# Mutations in a minibinder against an HTH arsR-type domain-containing protein

The starting design is a helical, 66-residue minibinder that lies across a helix and the neighboring strands of its target, an HTH arsR-type domain-containing protein. All structures and binding effects described here are computed, not measured.

Target sequence: MSERADPADAAEPDDPTADPAGDPEADAVAVAVSRTHERTPGARELAAAAEVFALLSDPTRLHLLWLLTRGEADVSALTEACGAARPAVSQHLAKLRLGGLVQSRKDGRRVVYAMPDGHLKRLVVEAISRADHVVSGEPWHD

Starting binder sequence: PWYTFAEFLESEAARGSDEDDAEIEIELSGLSDDELRRIIRDAAEQGLPRARAFVERFYRRRRRAQ

A model of the two together, with the target as the first chain:
């Protein structure tokens, strides 16, 4: 009972009061940082974020997560859509479930997977959008 | 409701089906020793004894096979 959460983890960030004129991308980044209201992320937050990126670094897991940005799905639908072997899909989903990047529920005898929140959805979409721009210069095809 | 991995395993262990156990073991076979220990710890902390026992049994069997 000796310690409370450090207010700096929840404290208002340094205000990026400098208004970068005519640069909407810099504005968007500055606004995003300000909305978190954090000056410096704590060690636990950095470790949790790094764990997310480690899980995303596998192309098959990234593909599965992208499919789940489109809606919830069971193992059979994910397997068909990504083309990997079903045992491999099941194993990737177990890693994602353990890491908290997907959630599951039972629907009769089926297990349905979904993304747990909009933060992860936005992260996955942005990563693929950037990669698509770099690789082909074409929009991502649905 | 949406389940954590430990909660899902607890629900499946209560059913006691050999077919469900085989499917779960496929899932667990892709996890590292550290990841299996994480599930065991999570199940213990959440008071999920069936999930804990199932994963502990799998973990010990895998360790003996090494």
């Amino acid at each position: 009972m000796s310690e409370r959460a450090d207010p700096a983890d929840a404290a208002e960030p340094d205000d990026p009061t400098a208004d970068p004129a005519g640069d909407p991308e810099a504005d968007a980044v500055a606004v995003a940082v300000s909305r978190t209201h954090e000056r410096t992320p704590g060690a636990r937050e950095l470790a949790a974020a790094a764990e997310v990126f480690a899980l995303l670094s596998d192309p098959t897991r990234l593909h599965l997560l992208w499919l789940l940005t489109r809606g919830e799905a069971d193992v059979s639908a994910l397997t068909e859509a990504c083309g990997a072997a079903r045992p491999a899909v099941s194993q990737h989903l177990a890693k994602l479930r353990l890491g908290g990047l997907v959630q599951s529920r039972k629907d009769g005898r089926r297990v349905v997977y979904a993304m747990p929140d909009g933060h992860l959805k936005r992260l996955v979409v942005e990563a693929i959008s950037r990669a698509d721009h770099v690789v082909s210069g074409e929009p991502w095809h649905d | 409701p949406w389940y954590t991995f430990a909660e899902f395993l607890e629900s499946e262990a209560a059913r006691g089906s050999d077919e469900d156990d085989a499917e779960i073991e496929i899932e667990l076979s892709g996890l590292s020793d550290d990841e299996l220990r994480r599930i065991i710890r999570d199940a213990a902390e959440q008071g999920l004894p069936r999930a804990r026992a199932f994963v502990e049994r799998f973990y010990r069997r895998r360790r003996r096979a090494q």

At the binder's N terminus, W2 rests on target Q103, S104, R105 and A114, while Y3 forms a backbone-to-backbone hydrogen bond with target S104. In binder helix 1, F5 covers target A94, R97 and L98, and F8 meets target R97 and V111. Binder L31, R38 and I39 add packing along the target helix. Three binder glutamates, E12, E27 and E35, form salt bridges with target K106, R97 and K95, respectively.

Each candidate is made from, and compared with, the best design so far, called the incumbent.

## Candidate 1: Y3→R + E35→A + R38→P

Predicted binding is far weaker, and no reliable pose emerges. Alanine cannot keep the E35 salt bridge to target K95, and proline may distort helix 3 where R38 meets target L98. Arginine at position 3 brings positive charge near target K106. Any of these could contribute.

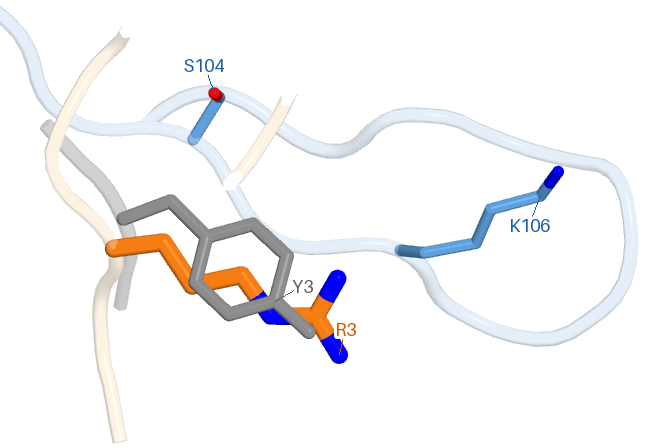
Binder Y3→R beside target S104 and K106, with the old side chain gray, the new one orange and target residues blue. Here and below, any dashes link polar atoms that lie close in one sampled model; the text follows the consensus of the predictions, so the two can differ.

## Candidate 2: G30→T + L31→M + R38→V

This candidate greatly underperforms in silico and cannot be placed with confidence. In the incumbent, the G30 backbone hydrogen-bonds to target K95, and L31 lies against target A94 and K95. A branched threonine may crowd this close approach, although its effect is inseparable from those of the other mutations.

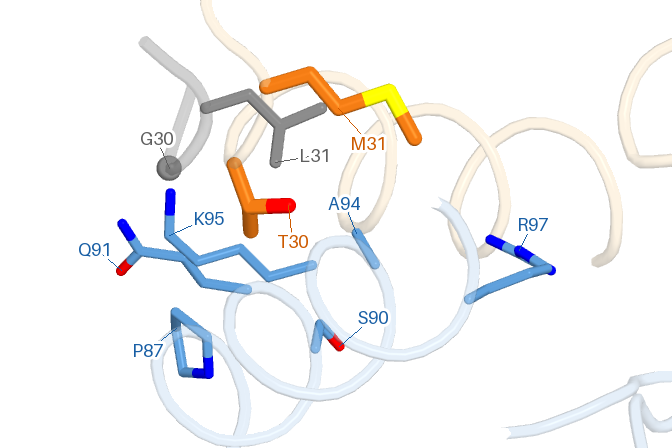
Binder G30→T + L31→M with target residues including Q91, A94 and K95.

## Candidate 3: R64→A

Predicted affinity is essentially unchanged, and the starting design remains the incumbent. Position 64, in helix 4, has no persistent target contact as either residue. Elsewhere, binder S11 gains a hydrogen bond to target K106, without evident benefit.

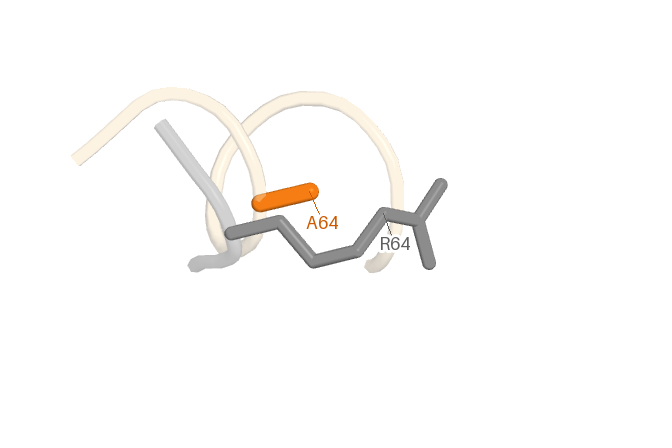
Binder R64→A, with no target residue near enough to draw.

## Candidate 4: Y3→M

Predicted binding is stronger, and this candidate becomes the incumbent. Methionine keeps the backbone hydrogen bond to target S104, while side-chain packing moves from target K106 to R105. A flexible, unbranched chain may fit along this strand more easily than a ring. Binder R38 also gains a salt bridge to target E51, and the bond between S11 and target K106 appears again.

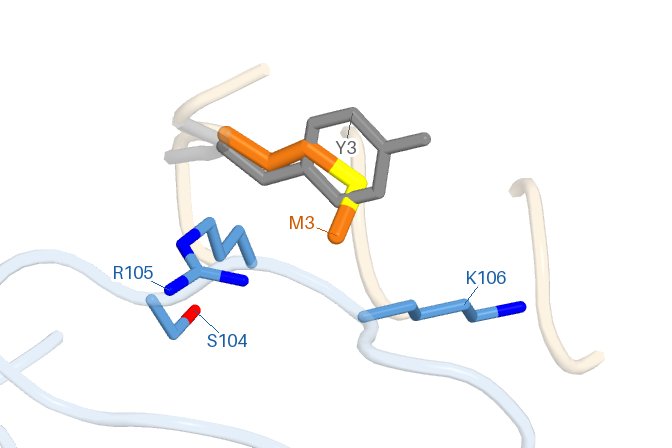
Binder Y3→M beside target S104, R105 and K106.

## Candidate 5: F5→P + E12→D + I24→V

Predicted affinity falls. Proline retains contact with target R97 and L98 but loses the phenylalanine's reach to A94. D12 preserves the salt bridge to target K106 without the glutamate's packing, and position 24 stays off the interface. Binder M3 also leaves target R105, while E27 gains contact with target A94. The cost cannot be assigned to one mutation.

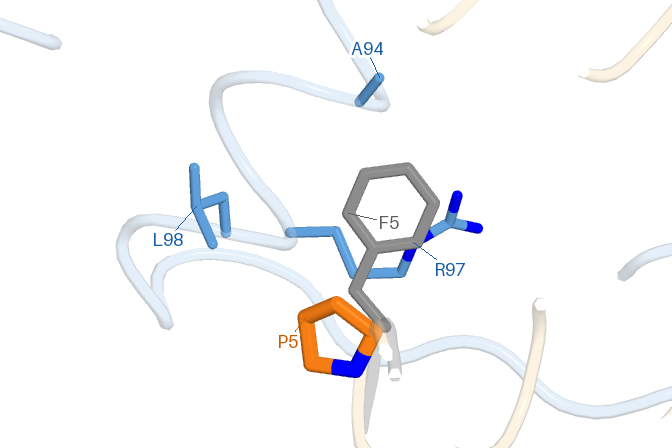
Binder F5→P against target A94, R97 and L98.

## Candidate 6: F8→M + E12→D + I39→V

The calculation favors this combination, which joins Y3→M in the new incumbent. Where F8 touches target R97, K106 and V111, M8 lies along target S104, R105 and K106, suggesting a better fit to the strand. The shorter D12 and V39 keep the salt bridge to target K106 and the packing on target L98, respectively. Again, binder M3 releases target R105 and E27 meets target A94. The gain belongs to the three mutations as a set.

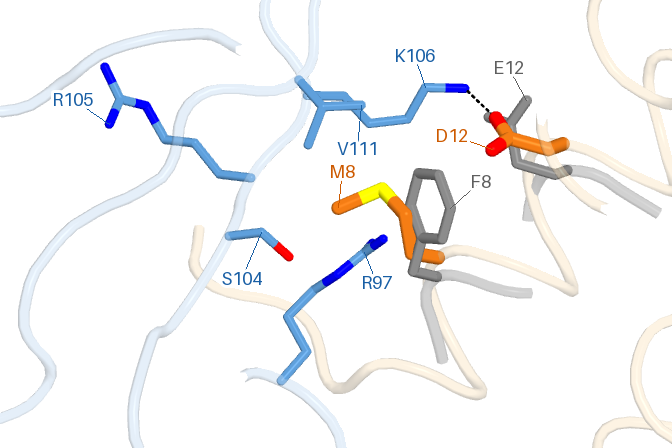
Binder F8→M + E12→D with target R97, S104, R105, K106 and V111.

## Candidate 7: F5→P + M8→E + E27→M

Predicted affinity falls steeply. Of the three target residues under F5, proline holds only R97. M27 gives up the salt bridge to target R97 and moves from target A94 to S90. E8 now pairs with that arginine and hydrogen-bonds to target S104, but these polar contacts apparently do not make up for the packing lost along strand and helix.

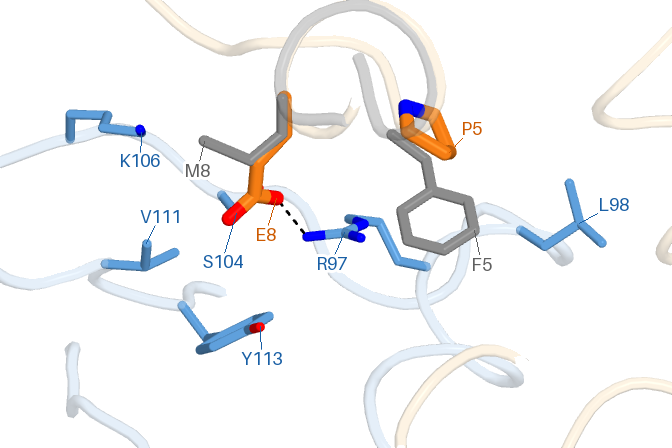
Binder M8→E + F5→P near target R97, L98, S104 and K106, with the old binder overlaid on the new pose.

## Candidate 8: L9→Y + I24→V + R37→E

The calculation strongly disfavors this set. None of these positions contacts the target consistently before or after mutation, so the contacts offer no explanation. An effect on the binder's own fold is possible.

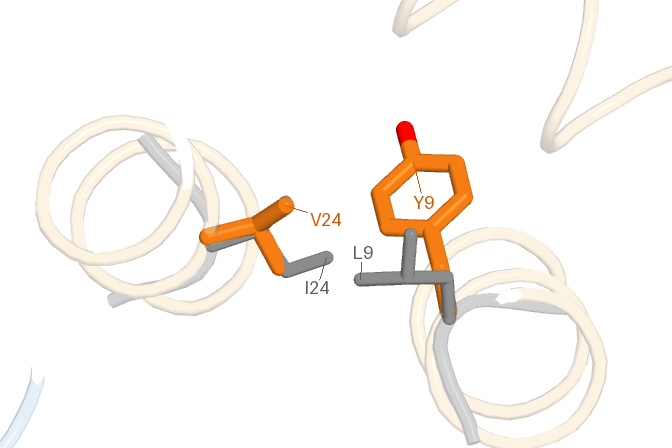
Binder L9→Y + I24→V, with no target residue within drawing range.

## Candidate 9: P1→S

This single mutation underperforms in silico. Proline and serine both only graze target S104 and R105, leaving the result unexplained by contacts. Proline's rigid ring might help position the adjacent binder W2.

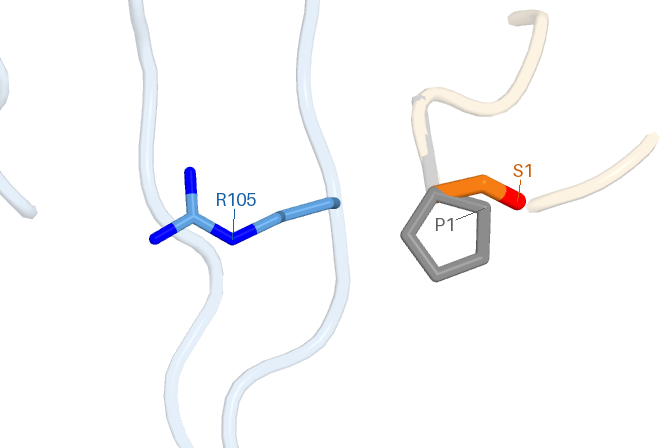
Binder P1→S near target R105.

## Candidate 10: D20→Q + G30→H + D42→L

Predicted binding is much weaker, with no dependable model of the complex. In the incumbent, D20 is off the interface and D42 only brushes target L98, whereas the G30 backbone bonds to target K95. As in candidate 2, there may be too little room for a side chain at position 30, though neither candidate isolates it.

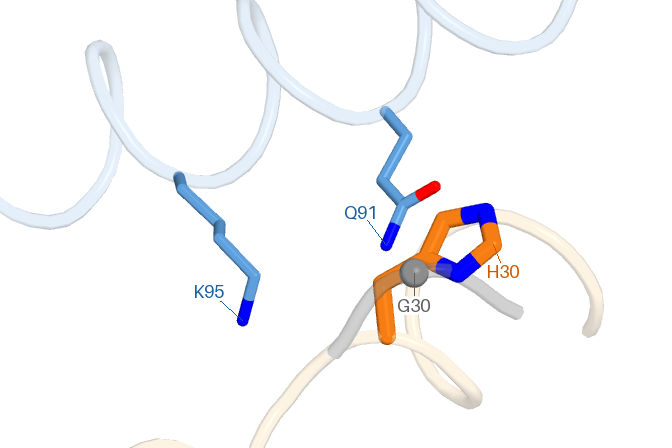
Binder G30→H beside target Q91 and K95.

## Candidate 11: M3→Y

Restoring the original tyrosine makes predicted affinity fall sharply. The pose shifts: Y3 loses the backbone bond to target S104 and settles on target L98, and binder W2 leaves target Q103, S104 and R105. New links from binder T4 to target S104 and from binder E23 to target R86 do not compensate. Since tyrosine maintains the strand pairing in the starting design, its effect appears to depend on the mutations from candidate 6.

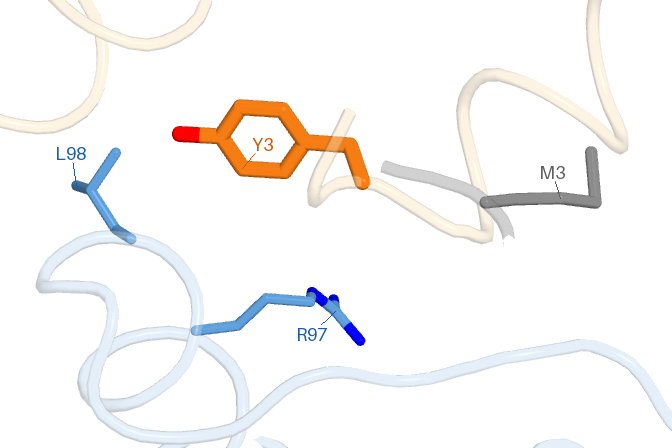
Binder M3→Y near target R97 and L98, with the old binder overlaid on the new pose.

## Candidate 12: F5→R + S11→W + R38→V

This candidate underperforms in silico by a wide margin. R5 loses the phenylalanine's packing, perhaps repelled by target R97, and W11 loses the hydrogen bond to target K106. V38 scarcely reaches target L98 and cannot pair with target E51. Binder D12 also parts from target K106. New contacts from binder E19 and E27 to target R109 and Y113, respectively, evidently fall short of offsetting these losses.

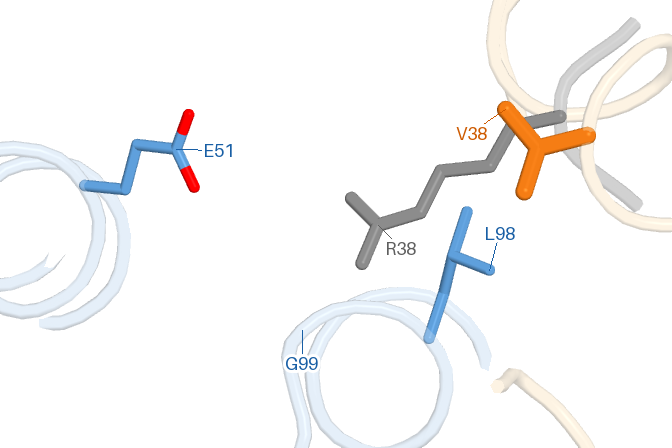
Binder R38→V with target E51, L98 and G99.

## Candidate 13: P1→S + L9→Y + E27→Q

Modelled binding is far weaker, and the binder's placement is uncertain. Glutamine removes the charge that pairs E27 with target R97, while position 9 has no steady contact to lose. P1→S is already unfavorable alone, and the larger drop suggests an added cost from one or both of its companions.

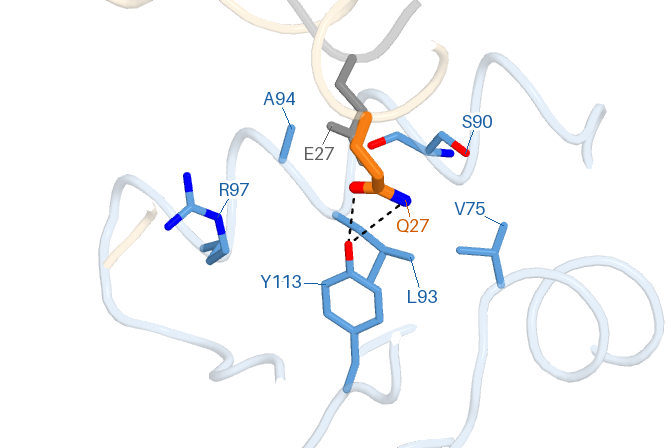
Binder E27→Q with target residues including S90, A94, R97 and Y113.

## Candidate 14: F5→P + E27→Q + L36→V

The calculation rates this candidate about level with the incumbent, which is retained. Q27 replaces the salt bridge to target R97 with a hydrogen bond and lies against target S90 and A94. P5 holds target R97 and L98, and position 36 remains out of contact. Binder M8 shifts from target S104 and R105 toward R97, and G30 loses its bond to target K95. Proline at position 5 is thus tolerable here, so it need not explain candidates 5 and 7.

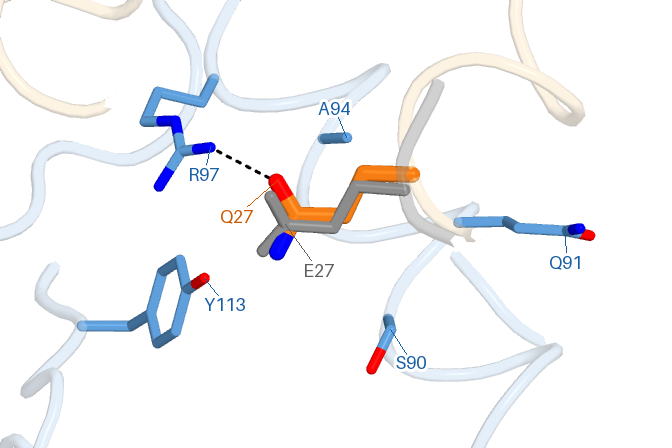
Binder E27→Q among target S90, Q91, A94, R97 and Y113.

## Candidate 15: R15→E + D20→I + E35→R

Computed affinity drops greatly, and no trustworthy pose is found. R15→E would be expected to relieve repulsion near target K106 and R109, but E35→R turns the salt bridge with target K95 into a pairing of like charges. That reversal is a plausible cause, though it is not tested alone.

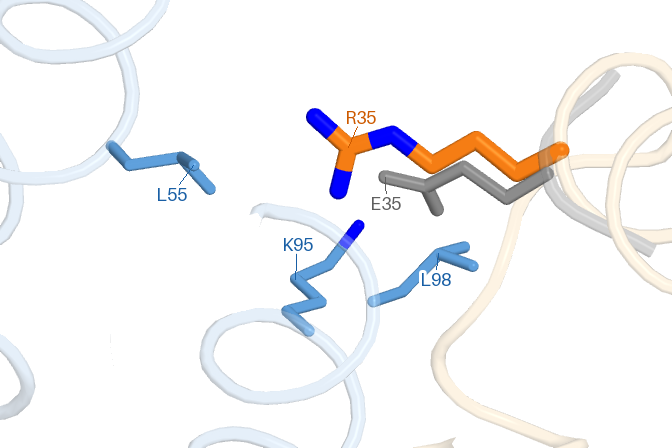
Binder E35→R near target L55, K95 and L98, with the variant overlaid on the earlier design's pose.

## Candidate 16: E27→Q

Predicted binding holds about steady, and the incumbent stays. Glutamine keeps contact with target A94 and adds S90, but loses the salt bridge to target R97. The bridge between binder R38 and target E51 also disappears. Neither ion pair seems essential, and E27→Q alone does not account for candidate 13.

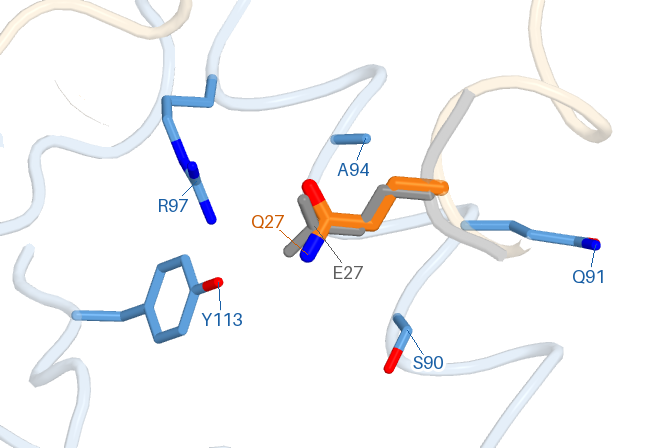
Binder E27→Q alongside target S90, Q91, A94, R97 and Y113.

## Candidate 17: L9→Y

On its own, this mutation is disfavored by the calculation. Unlike leucine, tyrosine reaches target A94 and R97, but only marginally. Binder M8 trades target R105 for R97, L31 loses target A94, and R38 loses its bridge to target E51. The larger ring may disturb its neighbors, which could explain part of the losses in candidates 8 and 13.

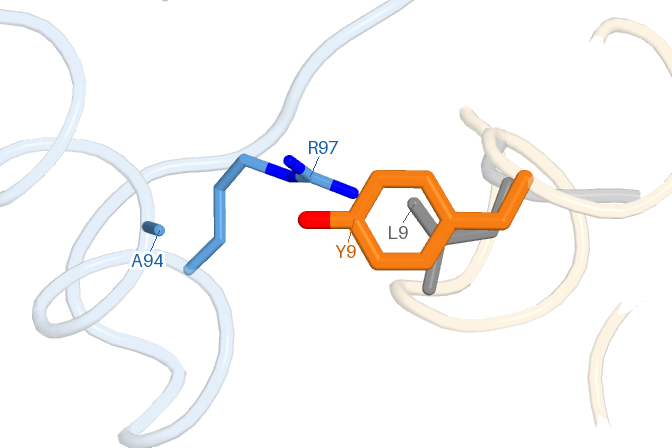
Binder L9→Y near target A94 and R97.

## Candidate 18: F5→W + M8→T + R15→E

Predicted binding weakens greatly. W5 makes only glancing contact with target R97, T8 exchanges the methionine's packing for a hydrogen bond to target K106, and E15 finds no lasting partner. Binder W2 leaves target Q103, S104 and R105 for a backbone bond to R97, while binder T4 engages target S104 and K106. Enlarging position 5 while shrinking position 8 may unseat the N terminus.

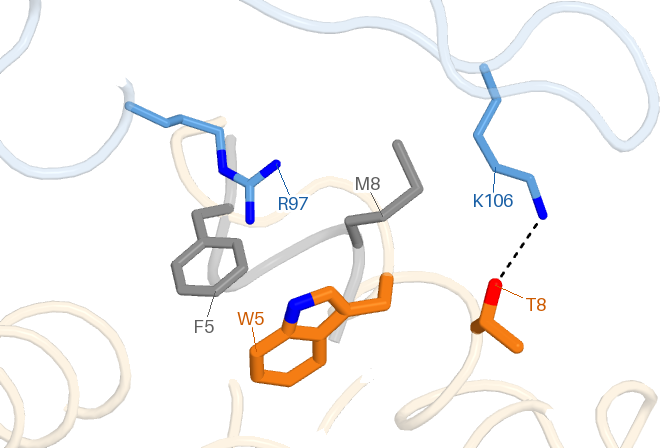
Binder M8→T + F5→W near target R97 and K106, with the old binder overlaid on the new pose.

## Final design: Y3→M + F8→M + E12→D + I39→V

Candidate 6 is the best design overall, with a confidently modelled interface and much stronger predicted binding than the starting design.

Final binder sequence: PWMTFAEMLESDAARGSDEDDAEIEIELSGLSDDELRRVIRDAAEQGLPRARAFVERFYRRRRRAQ

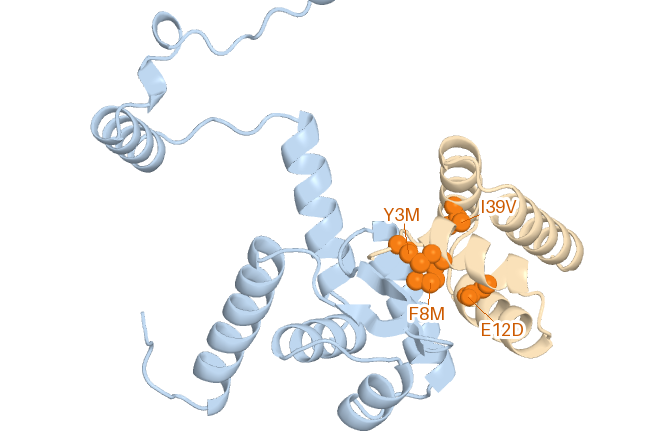
The whole final complex, with the target pale blue, the binder pale orange and side chains that differ from the start as orange spheres.

## What the target wants from a binder

Along the target strand from Q103 to K106, the predictions favor binder W2, a backbone hydrogen bond from position 3 and flexible methionines at positions 3 and 8. Single mutations support M3 and P1, whereas M8 is supported only in combination. Binder S11 and an acidic residue at position 12 complement target K106.

On the target helix, the favored design covers A94 and L98 with nonpolar binder residues F5, L31 and V39, helped by R38. It keeps glycine at position 30 and an acid at position 35, both facing target K95. Binder position 27 accepts glutamate or glutamine, and position 5 tolerates proline in one setting.

The predictions disfavor tyrosine at binder positions 3 and 9 and serine at position 1. On the less direct evidence of combined mutations, they also argue against larger residues at position 30, positive charge at positions 3, 5 or 35 opposite this basic surface, proline or valine at position 38, and changes that pull W2 off the strand.